# Side-chain substitutions in a nanobody designed against a PTS EIIA domain

The target was a PTS EIIA type-4 domain-containing protein from Sporomusaceae.

Target sequence: MIAVVIGSHGHFSQEILKSCEMVCGGRENVAAVTFDAGESADALVDKYRAVLKRLDLKDGVIFITDLFAGSPYNAACRLSLEMENAGIVAGLNMPMLLEILSSPALTLEDAKQVAQRVGKEGIRAFEPISTDDSDKEEL

Starting nanobody, numbered sequentially along the chain: QVQLQESGGGLVQPGGSLRLSCAASGSVGRIINMGWYRQAPGKQREPVAISLNDGGTAYAEPVKGRFTISRDNAQNKVYLQMNSLKPEDTAVYYCWLQRLRSEPPSWGQGTQVTVSS

Predicted structure:
Amino acid sequence: MIAVVIGSHGHFSQEILKSCEMVCGGRENVAAVTFDAGESADALVDKYRAVLKRLDLKDGVIFITDLFAGSPYNAACRLSLEMENAGIVAGLNMPMLLEILSSPALTLEDAKQVAQRVGKEGIRAFEPISTDDSDKEEL
Amino acid sequence: QVQLQESGGGLVQPGGSLRLSCAASGSVGRIINMGWYRQAPGKQREPVAISLNDGGTAYAEPVKGRFTISRDNAQNKVYLQMNSLKPEDTAVYYCWLQRLRSEPPSWGQGTQVTVSS
């Protein structure tokens, strides 16, 4: 079972984890990390290190962060160079996190691909009459 | 399109130094991260060093204290100063960058570094 670390500006990581647990139940080997106002980039790296010590890392770790090129993402990038088996995906949303949490058998490489795919596919507009969706190959 | 051009590779004795350079040209756009990967014969490509958009740097454990990454944002260049080179550092070194609005990351063609007595 891969470890999952959710990093965000403010408490978004904690709250989205709670929301996902309402839908799919609790999952082992998961931690949420906040980046609070006034914290440094180094302090955030230390917060990641602290949660990593409490996780089982033998199958690797995926970092899922809110914003590409934001501080939670950059801190994860720094740590990933110290680790042999770490992946990072930015653009956290609930479809992405639900899929990862409900699929504990995913390898790290599959989890990186699935997160990106499901995260994008989970963003859908209401279409009163389906003209361009899954029934057509022109999208 | 963006093109990456590496230079500065070559043959060096153990304990020696090399400085790699990489220049990005073309439709460069907003560069977020730049860095270096390497691939030794028969091995997977592995990260070496990264220069982040916030000015932060990080290094793979085997090169910490020996390699220094730097970048020149005005010229869209990234450098890798490699000191105290070891035979284990022998690889093709690839320049790499991520842009804000581009997938996948862009890669250079690579430059050979050979550390041999």

All structures, and the effect of every substitution, were inferred from computational prediction rather than measured.

## 1. Q98W

The predicted binding call for Q98W was a loss, and the starting design remained the parent. In the binder's CDR3, Gln98 had rested against target Phe68 and formed a hydrogen bond with Tyr73. With tryptophan there, the complex could not be placed reliably. A rigid indole may have been a poor fit for a space occupied by a slender, flexible amide.

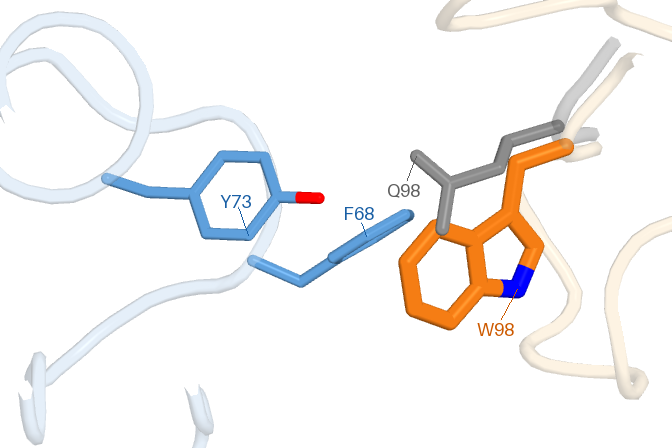
Q98W beside target Phe68 and Tyr73, with the old side chain in gray, the new one in orange and target residues in blue. In every panel, a dashed line is a polar contact in that particular model; the text goes by what most predictions agree on, which may be fewer bonds.

## 2. I32V

Predicted affinity following I32V turned out higher, and this variant became the parent. Ile32, in CDR1, had lain against the target loop residues Phe68 and Ala69, whereas valine kept only the contact with Ala69. A lost contact does not explain a gain, but the shorter side chain, still branched and hydrophobic, may have let the two loops sit together more comfortably.

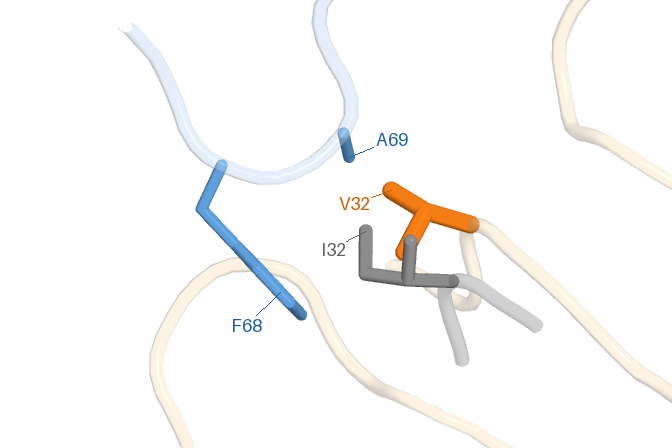
I32V with target Phe68 and Ala69.

## 3. Q98I

Introducing Q98I brought a decline in predicted binding, so the parent was kept. No dependable binding geometry emerged once glutamine's contacts with target Phe68 and Tyr73 were disturbed. Isoleucine is much smaller than tryptophan, so bulk alone was an unlikely explanation for both losses. Glutamine's polarity or unbranched shape may have mattered.

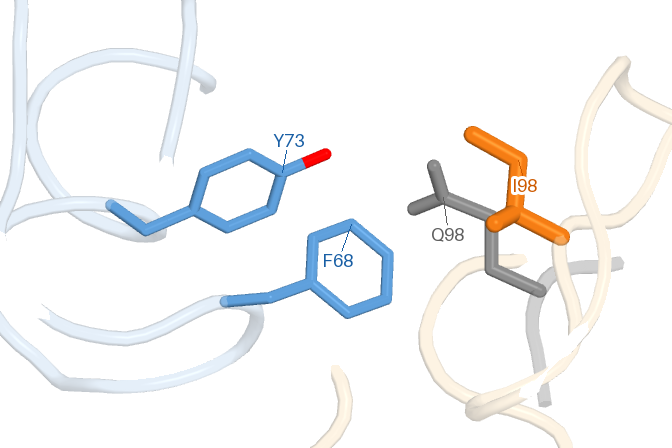
Q98I with target Phe68 and Tyr73.

## 4. T57V

For T57V, the predicted call was essentially no change, and the substitution was not retained. Threonine and valine at this CDR2 position both only grazed target Arg78. The two have nearly the same shape, so the exchange of a hydroxyl for a methyl suggested that the hydroxyl had contributed little.

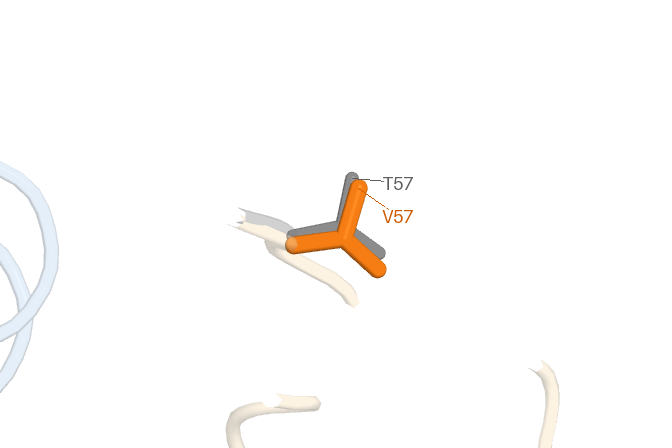
T57V, with no target residue near enough to be drawn.

## 5. N33L + N53R + Q98F

Modelled affinity following N33L + N53R + Q98F was far lower, and the parent stood. Binder Asn33 had been in slight contact with target Tyr73 and Asn74. Asn53 had hydrogen-bonded to the Ala69 backbone and to Asn74, while Gln98 had engaged Phe68 and Tyr73. The variant had no reliable placement on the target. A long, charged arginine would struggle to reproduce the short-range bonds of Asn53, but replacing Gln98 had already proved costly, and the blame could not be apportioned.

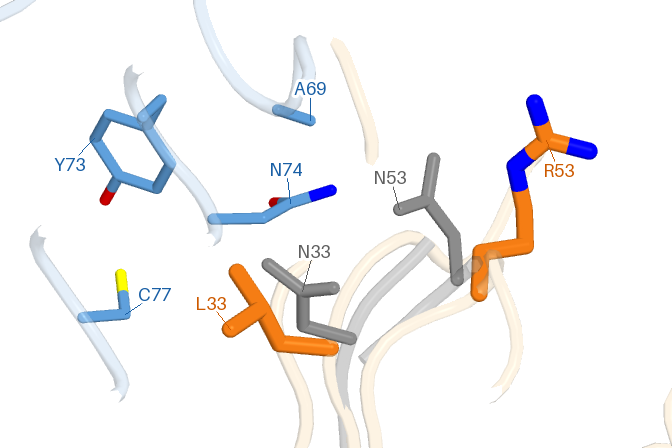
N53R and N33L with target Ala69, Tyr73, Asn74 and Cys77.

## 6. L52K

Introducing L52K produced a steep decline in predicted binding, leaving the parent in place. Leu52, in CDR2, had nestled against Asn74 and Arg78 on a target helix. With lysine, the model found no convincing complex. The likely difficulty was a positive charge placed in a close-packed site, where it would lose water and lie near the like charge of Arg78.

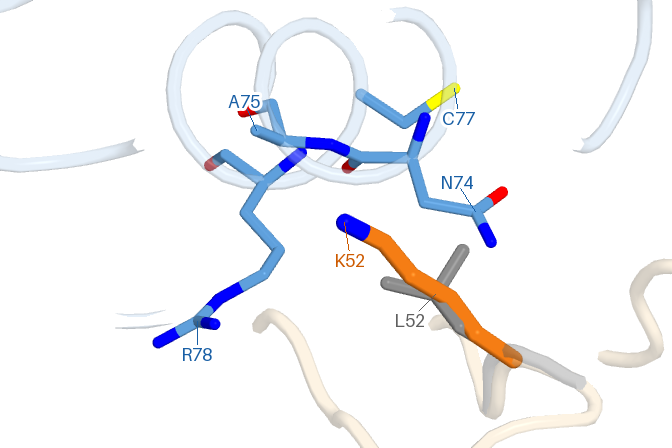
L52K laid onto the parent's pose, with target Asn74, Ala75, Cys77 and Arg78.

## 7. L100V

The computed call for L100V was a loss, and leucine was kept. This CDR3 residue brushed target Phe68 both before and after the substitution, so the contacts did not explain the result. Leucine's longer reach may have given better cover to the aromatic ring, or valine's branching near the backbone may have suited the binder loop less well.

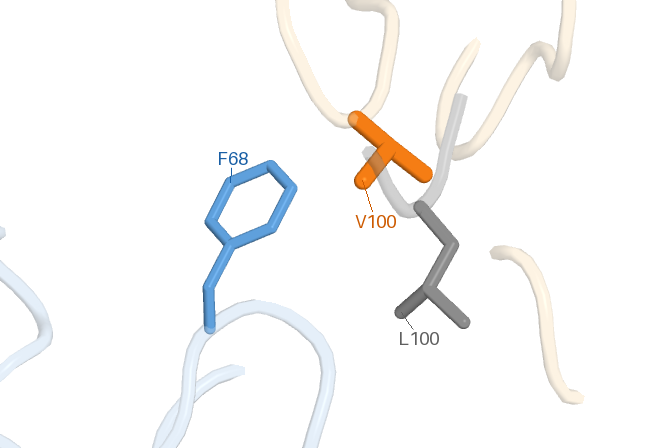
L100V with target Phe68.

## 8. L52F + D54N + T57P

Predicted affinity following L52F + D54N + T57P fell sharply, and the parent was unchanged. All three positions lay in CDR2, where Leu52 had pressed against target Asn74 and Arg78, Asp54 had skimmed Ala41 and Asn74, and Thr57 had grazed Arg78. The variant's position on the target was uncertain. It had enlarged one side chain, removed a charge and constrained the backbone with proline, and these effects could not be separated.

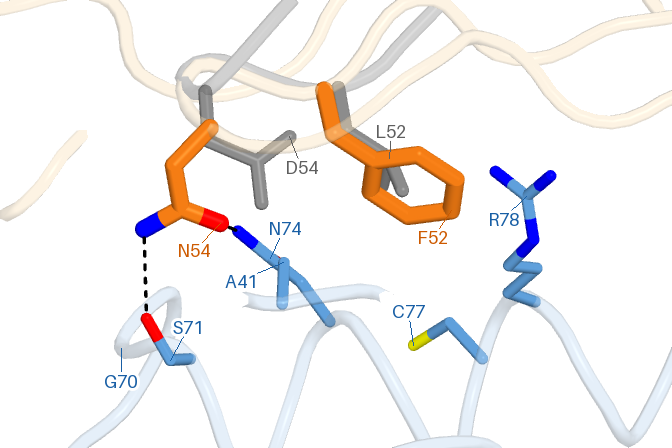
L52F and D54N with target Ala41, Gly70, Ser71, Asn74, Cys77 and Arg78.

## 9. N33M

Introducing N33M gave an improvement in predicted binding, and it joined I32V in the new parent. In CDR1, Asn33 had made only glancing contact with target Tyr73 and Asn74. Methionine reached Cys77, as did binder Ile50, suggesting that a flexible, nonpolar chain had helped close a small hydrophobic cluster. Two hydrogen bonds disappeared, from binder Asn53 to the Ala69 backbone and from binder Gln98 to Tyr73. Neither was therefore indispensable in this setting.

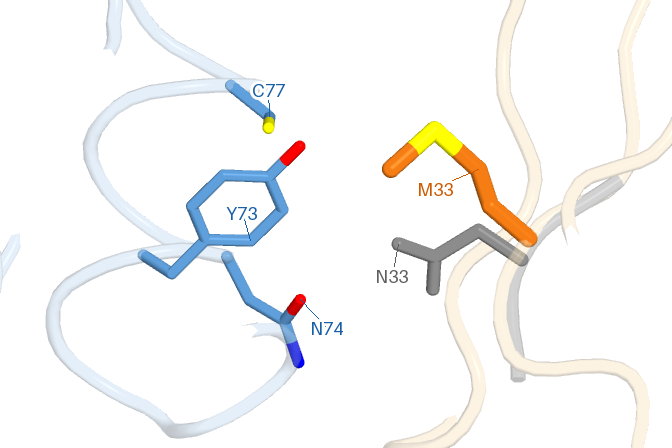
N33M with target Tyr73, Asn74 and Cys77.

## 10. V32M

The predicted call for V32M was a large loss, so valine stayed. In the current parent, Val32 lay against both Phe68 and Ala69 of the target. Methionine left the complex without a well-defined arrangement. Together with the advantage of valine over isoleucine, this suggested that the target loop allowed room for only a compact side chain.

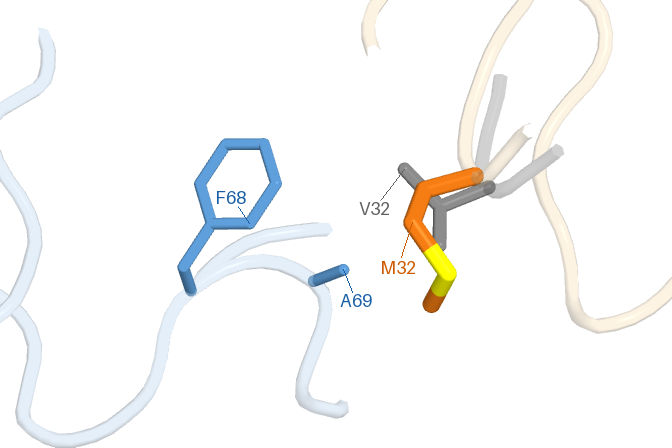
V32M with target Phe68 and Ala69.

## 11. D54N + A58E + Q98I

Computed affinity following D54N + A58E + Q98I turned out much lower, and none of the three was retained. In the parent, Asp54 had hydrogen-bonded to target Asn74, Ala58 had sat against Arg78 and Leu81, and Gln98 had contacted Phe68. No trustworthy complex was obtained for the variant. Glutamate might seem a natural partner for Arg78, but it may have been too large for a site holding only a methyl group. Q98I had also been unfavorable alone, so glutamate's share was unknown.

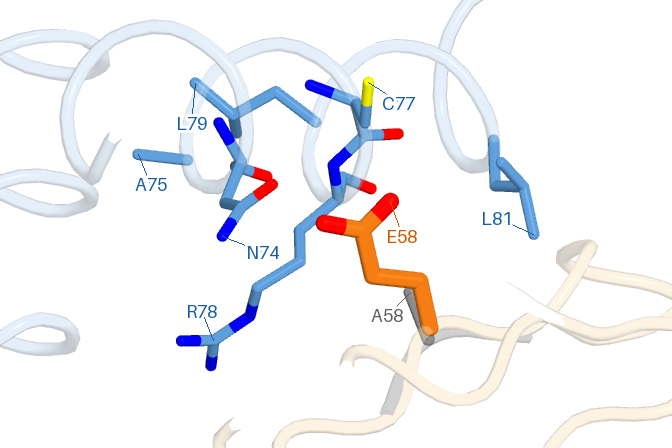
A58E laid onto the parent's pose, with target Asn74, Ala75, Cys77, Arg78, Leu79 and Leu81.

## 12. L100D

Introducing L100D led to a decline in modelled binding, and the parent was retained. Leucine's light touch on target Phe68 was lost, and aspartate made no persistent contact with the target. A short carboxylate offers little to a nonpolar ring. As with valine, the result suggested that leucine was useful despite its peripheral position.

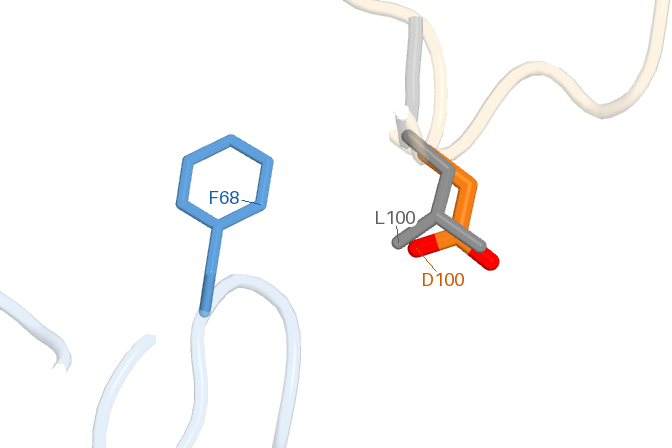
L100D with target Phe68.

## 13. L52V + Y59L + L100T

For L52V + Y59L + L100T, the predicted call was a heavy loss, and the variant was set aside. Val52 kept leucine's contact with target Asn74 but lost that with Arg78. In CDR2, Leu59 skimmed Leu81 and Glu82, where tyrosine had skimmed only Leu81, and Thr100 still brushed Phe68. Binder Ile50 gained a contact with Arg78, and the Thr57 backbone a hydrogen bond to it, but these did not compensate. Underfilling position 52 and shortening position 100 were both plausible causes.

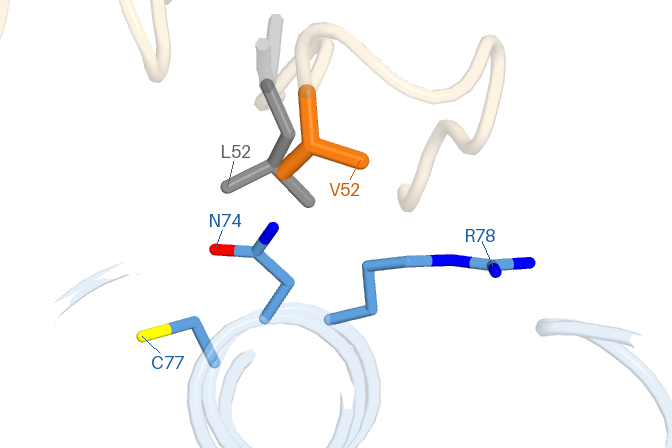
L52V with target Asn74, Cys77 and Arg78.

## 14. L52E

Predicted affinity following L52E was far lower, and the parent again stood. Leucine's packing against target Asn74 and Arg78 gave way to a complex that could not be modelled with confidence. Both signs of charge had now fared badly at this position. The site appeared to need nonpolar surface, and a nearby arginine was evidently not enough to make a carboxylate welcome.

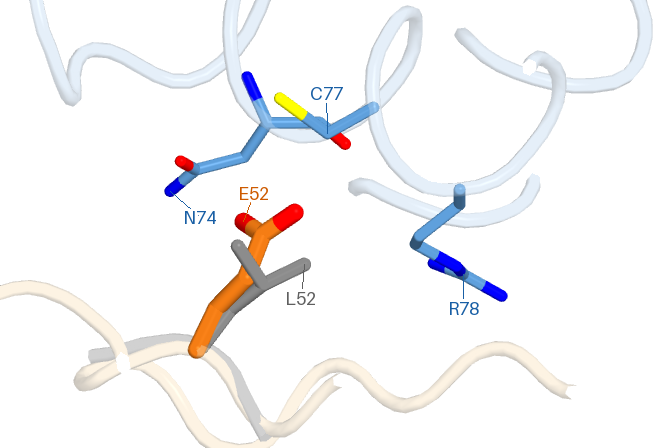
L52E laid onto the parent's pose, with target Asn74, Cys77 and Arg78.

## 15. L52F + T57L + A58G

Introducing L52F + T57L + A58G gave a large improvement in predicted binding, and all three passed into the new parent. Phe52 spanned target Asn74, Cys77 and Arg78, adding Cys77 to leucine's contacts. Leu57 formed a backbone hydrogen bond with Arg78, which Thr57 had only grazed. Gly58 retained just a light touch on Arg78 and Leu81, where alanine had packed.

Elsewhere in the binder, Met33 and Ile50 left Cys77, and Met33 met Phe68. Framework Pro47 reached Leu81, and Asn53 regained its bond to the Ala69 backbone.

One reading was that the ring filled the helix surface while glycine let CDR2 settle against it, although no substitution could be credited individually. L52F had also been part of the sharp loss in variant 8, so its value may have depended on the surrounding residues.

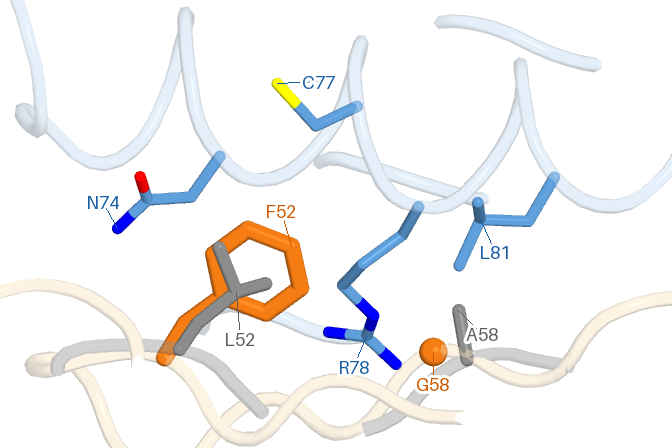
L52F and A58G with target Asn74, Cys77, Arg78 and Leu81.

## 16. G58S

The predicted call for G58S was a large loss, and glycine was kept. Serine pressed against target Arg78, where glycine had only skimmed Arg78 and Leu81. Binder Met33 lost Phe68, while framework Lys64 lost its packing against Glu82 and moved away from the like-charged Arg49. These distant changes suggested that even a small side chain at position 58 could shift the whole binder.

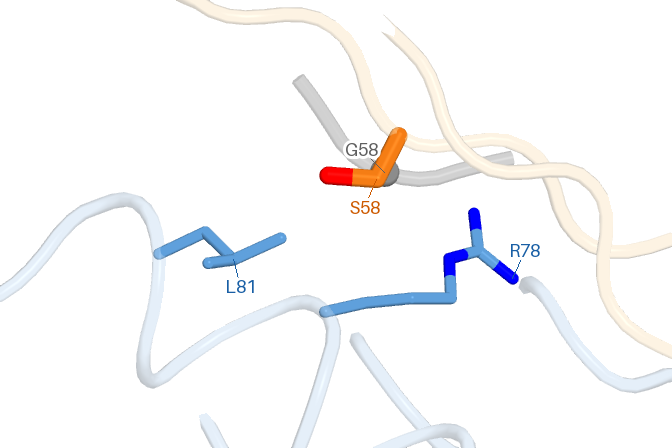
G58S with target Arg78 and Leu81.

## 17. D54R

Modelled affinity following D54R turned out far lower, and aspartate was retained. Asp54 had hydrogen-bonded to target Ser71 and Asn74 and lain against Asn74. Arginine made only weak contact with those residues and Ala69. Neighboring binder Asn53 also lost its bonds to Ala69 and Asn74, and new contacts from Met33 to Ala69 and Tyr73 did not make up the difference. Replacing a short hydrogen-bond acceptor with a long donor appeared to dismantle the local polar network.

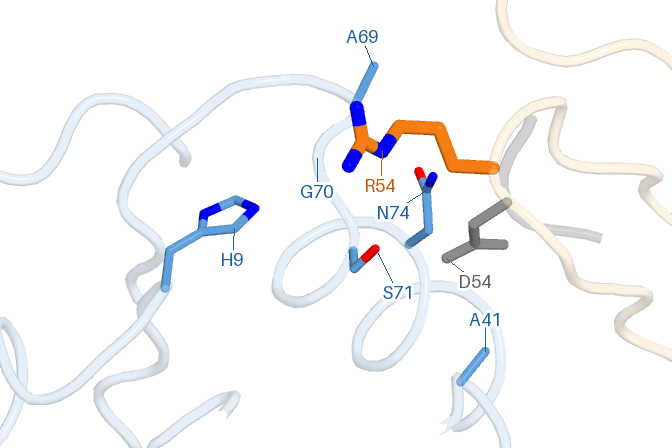
D54R with target His9, Ala41, Ala69, Gly70, Ser71 and Asn74.

## The resulting design

The best design was variant 15, carrying I32V + N33M + L52F + T57L + A58G. It was predicted to bind far better than the starting nanobody, with a confidently modelled interface.

Final sequence: QVQLQESGGGLVQPGGSLRLSCAASGSVGRIVMMGWYRQAPGKQREPVAISFNDGGLGYAEPVKGRFTISRDNAQNKVYLQMNSLKPEDTAVYYCWLQRLRSEPPSWGQGTQVTVSS

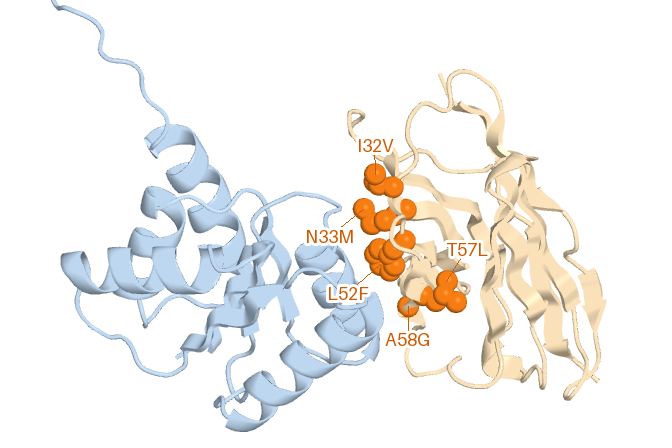
The final complex, with the target in pale blue, the binder in pale orange and side chains that differ from the start as orange spheres.

## What the target asked of a binder

The predictions favored a CDR2 closely fitted to the target's helical surface from Asn74 to Leu81. The best arrangement combined a large nonpolar residue, Phe52, over Asn74, Cys77 and Arg78 with a backbone hydrogen bond from Leu57 to Arg78 and no side chain at position 58. Binder Pro47 and Ile50 covered Leu81, and Lys64 formed a salt bridge with Glu82.

Beside this packing, the predictions favored short polar side chains: binder Asn53 bonded to the Ala69 backbone and Asn74, and Asp54 to Ser71 and Asn74. At the target's Phe68–Ala69 loop, they preferred a compact valine at binder position 32, a flexible methionine at 33, glutamine at 98 and leucine at 100.

The predictions disfavored either charge at binder position 52, arginine at 54, a longer side chain at 32, even one as small as serine at 58, hydrophobic replacements for Gln98 and shorter ones for Leu100. Throughout, fit appeared to matter more than the addition of any one contact.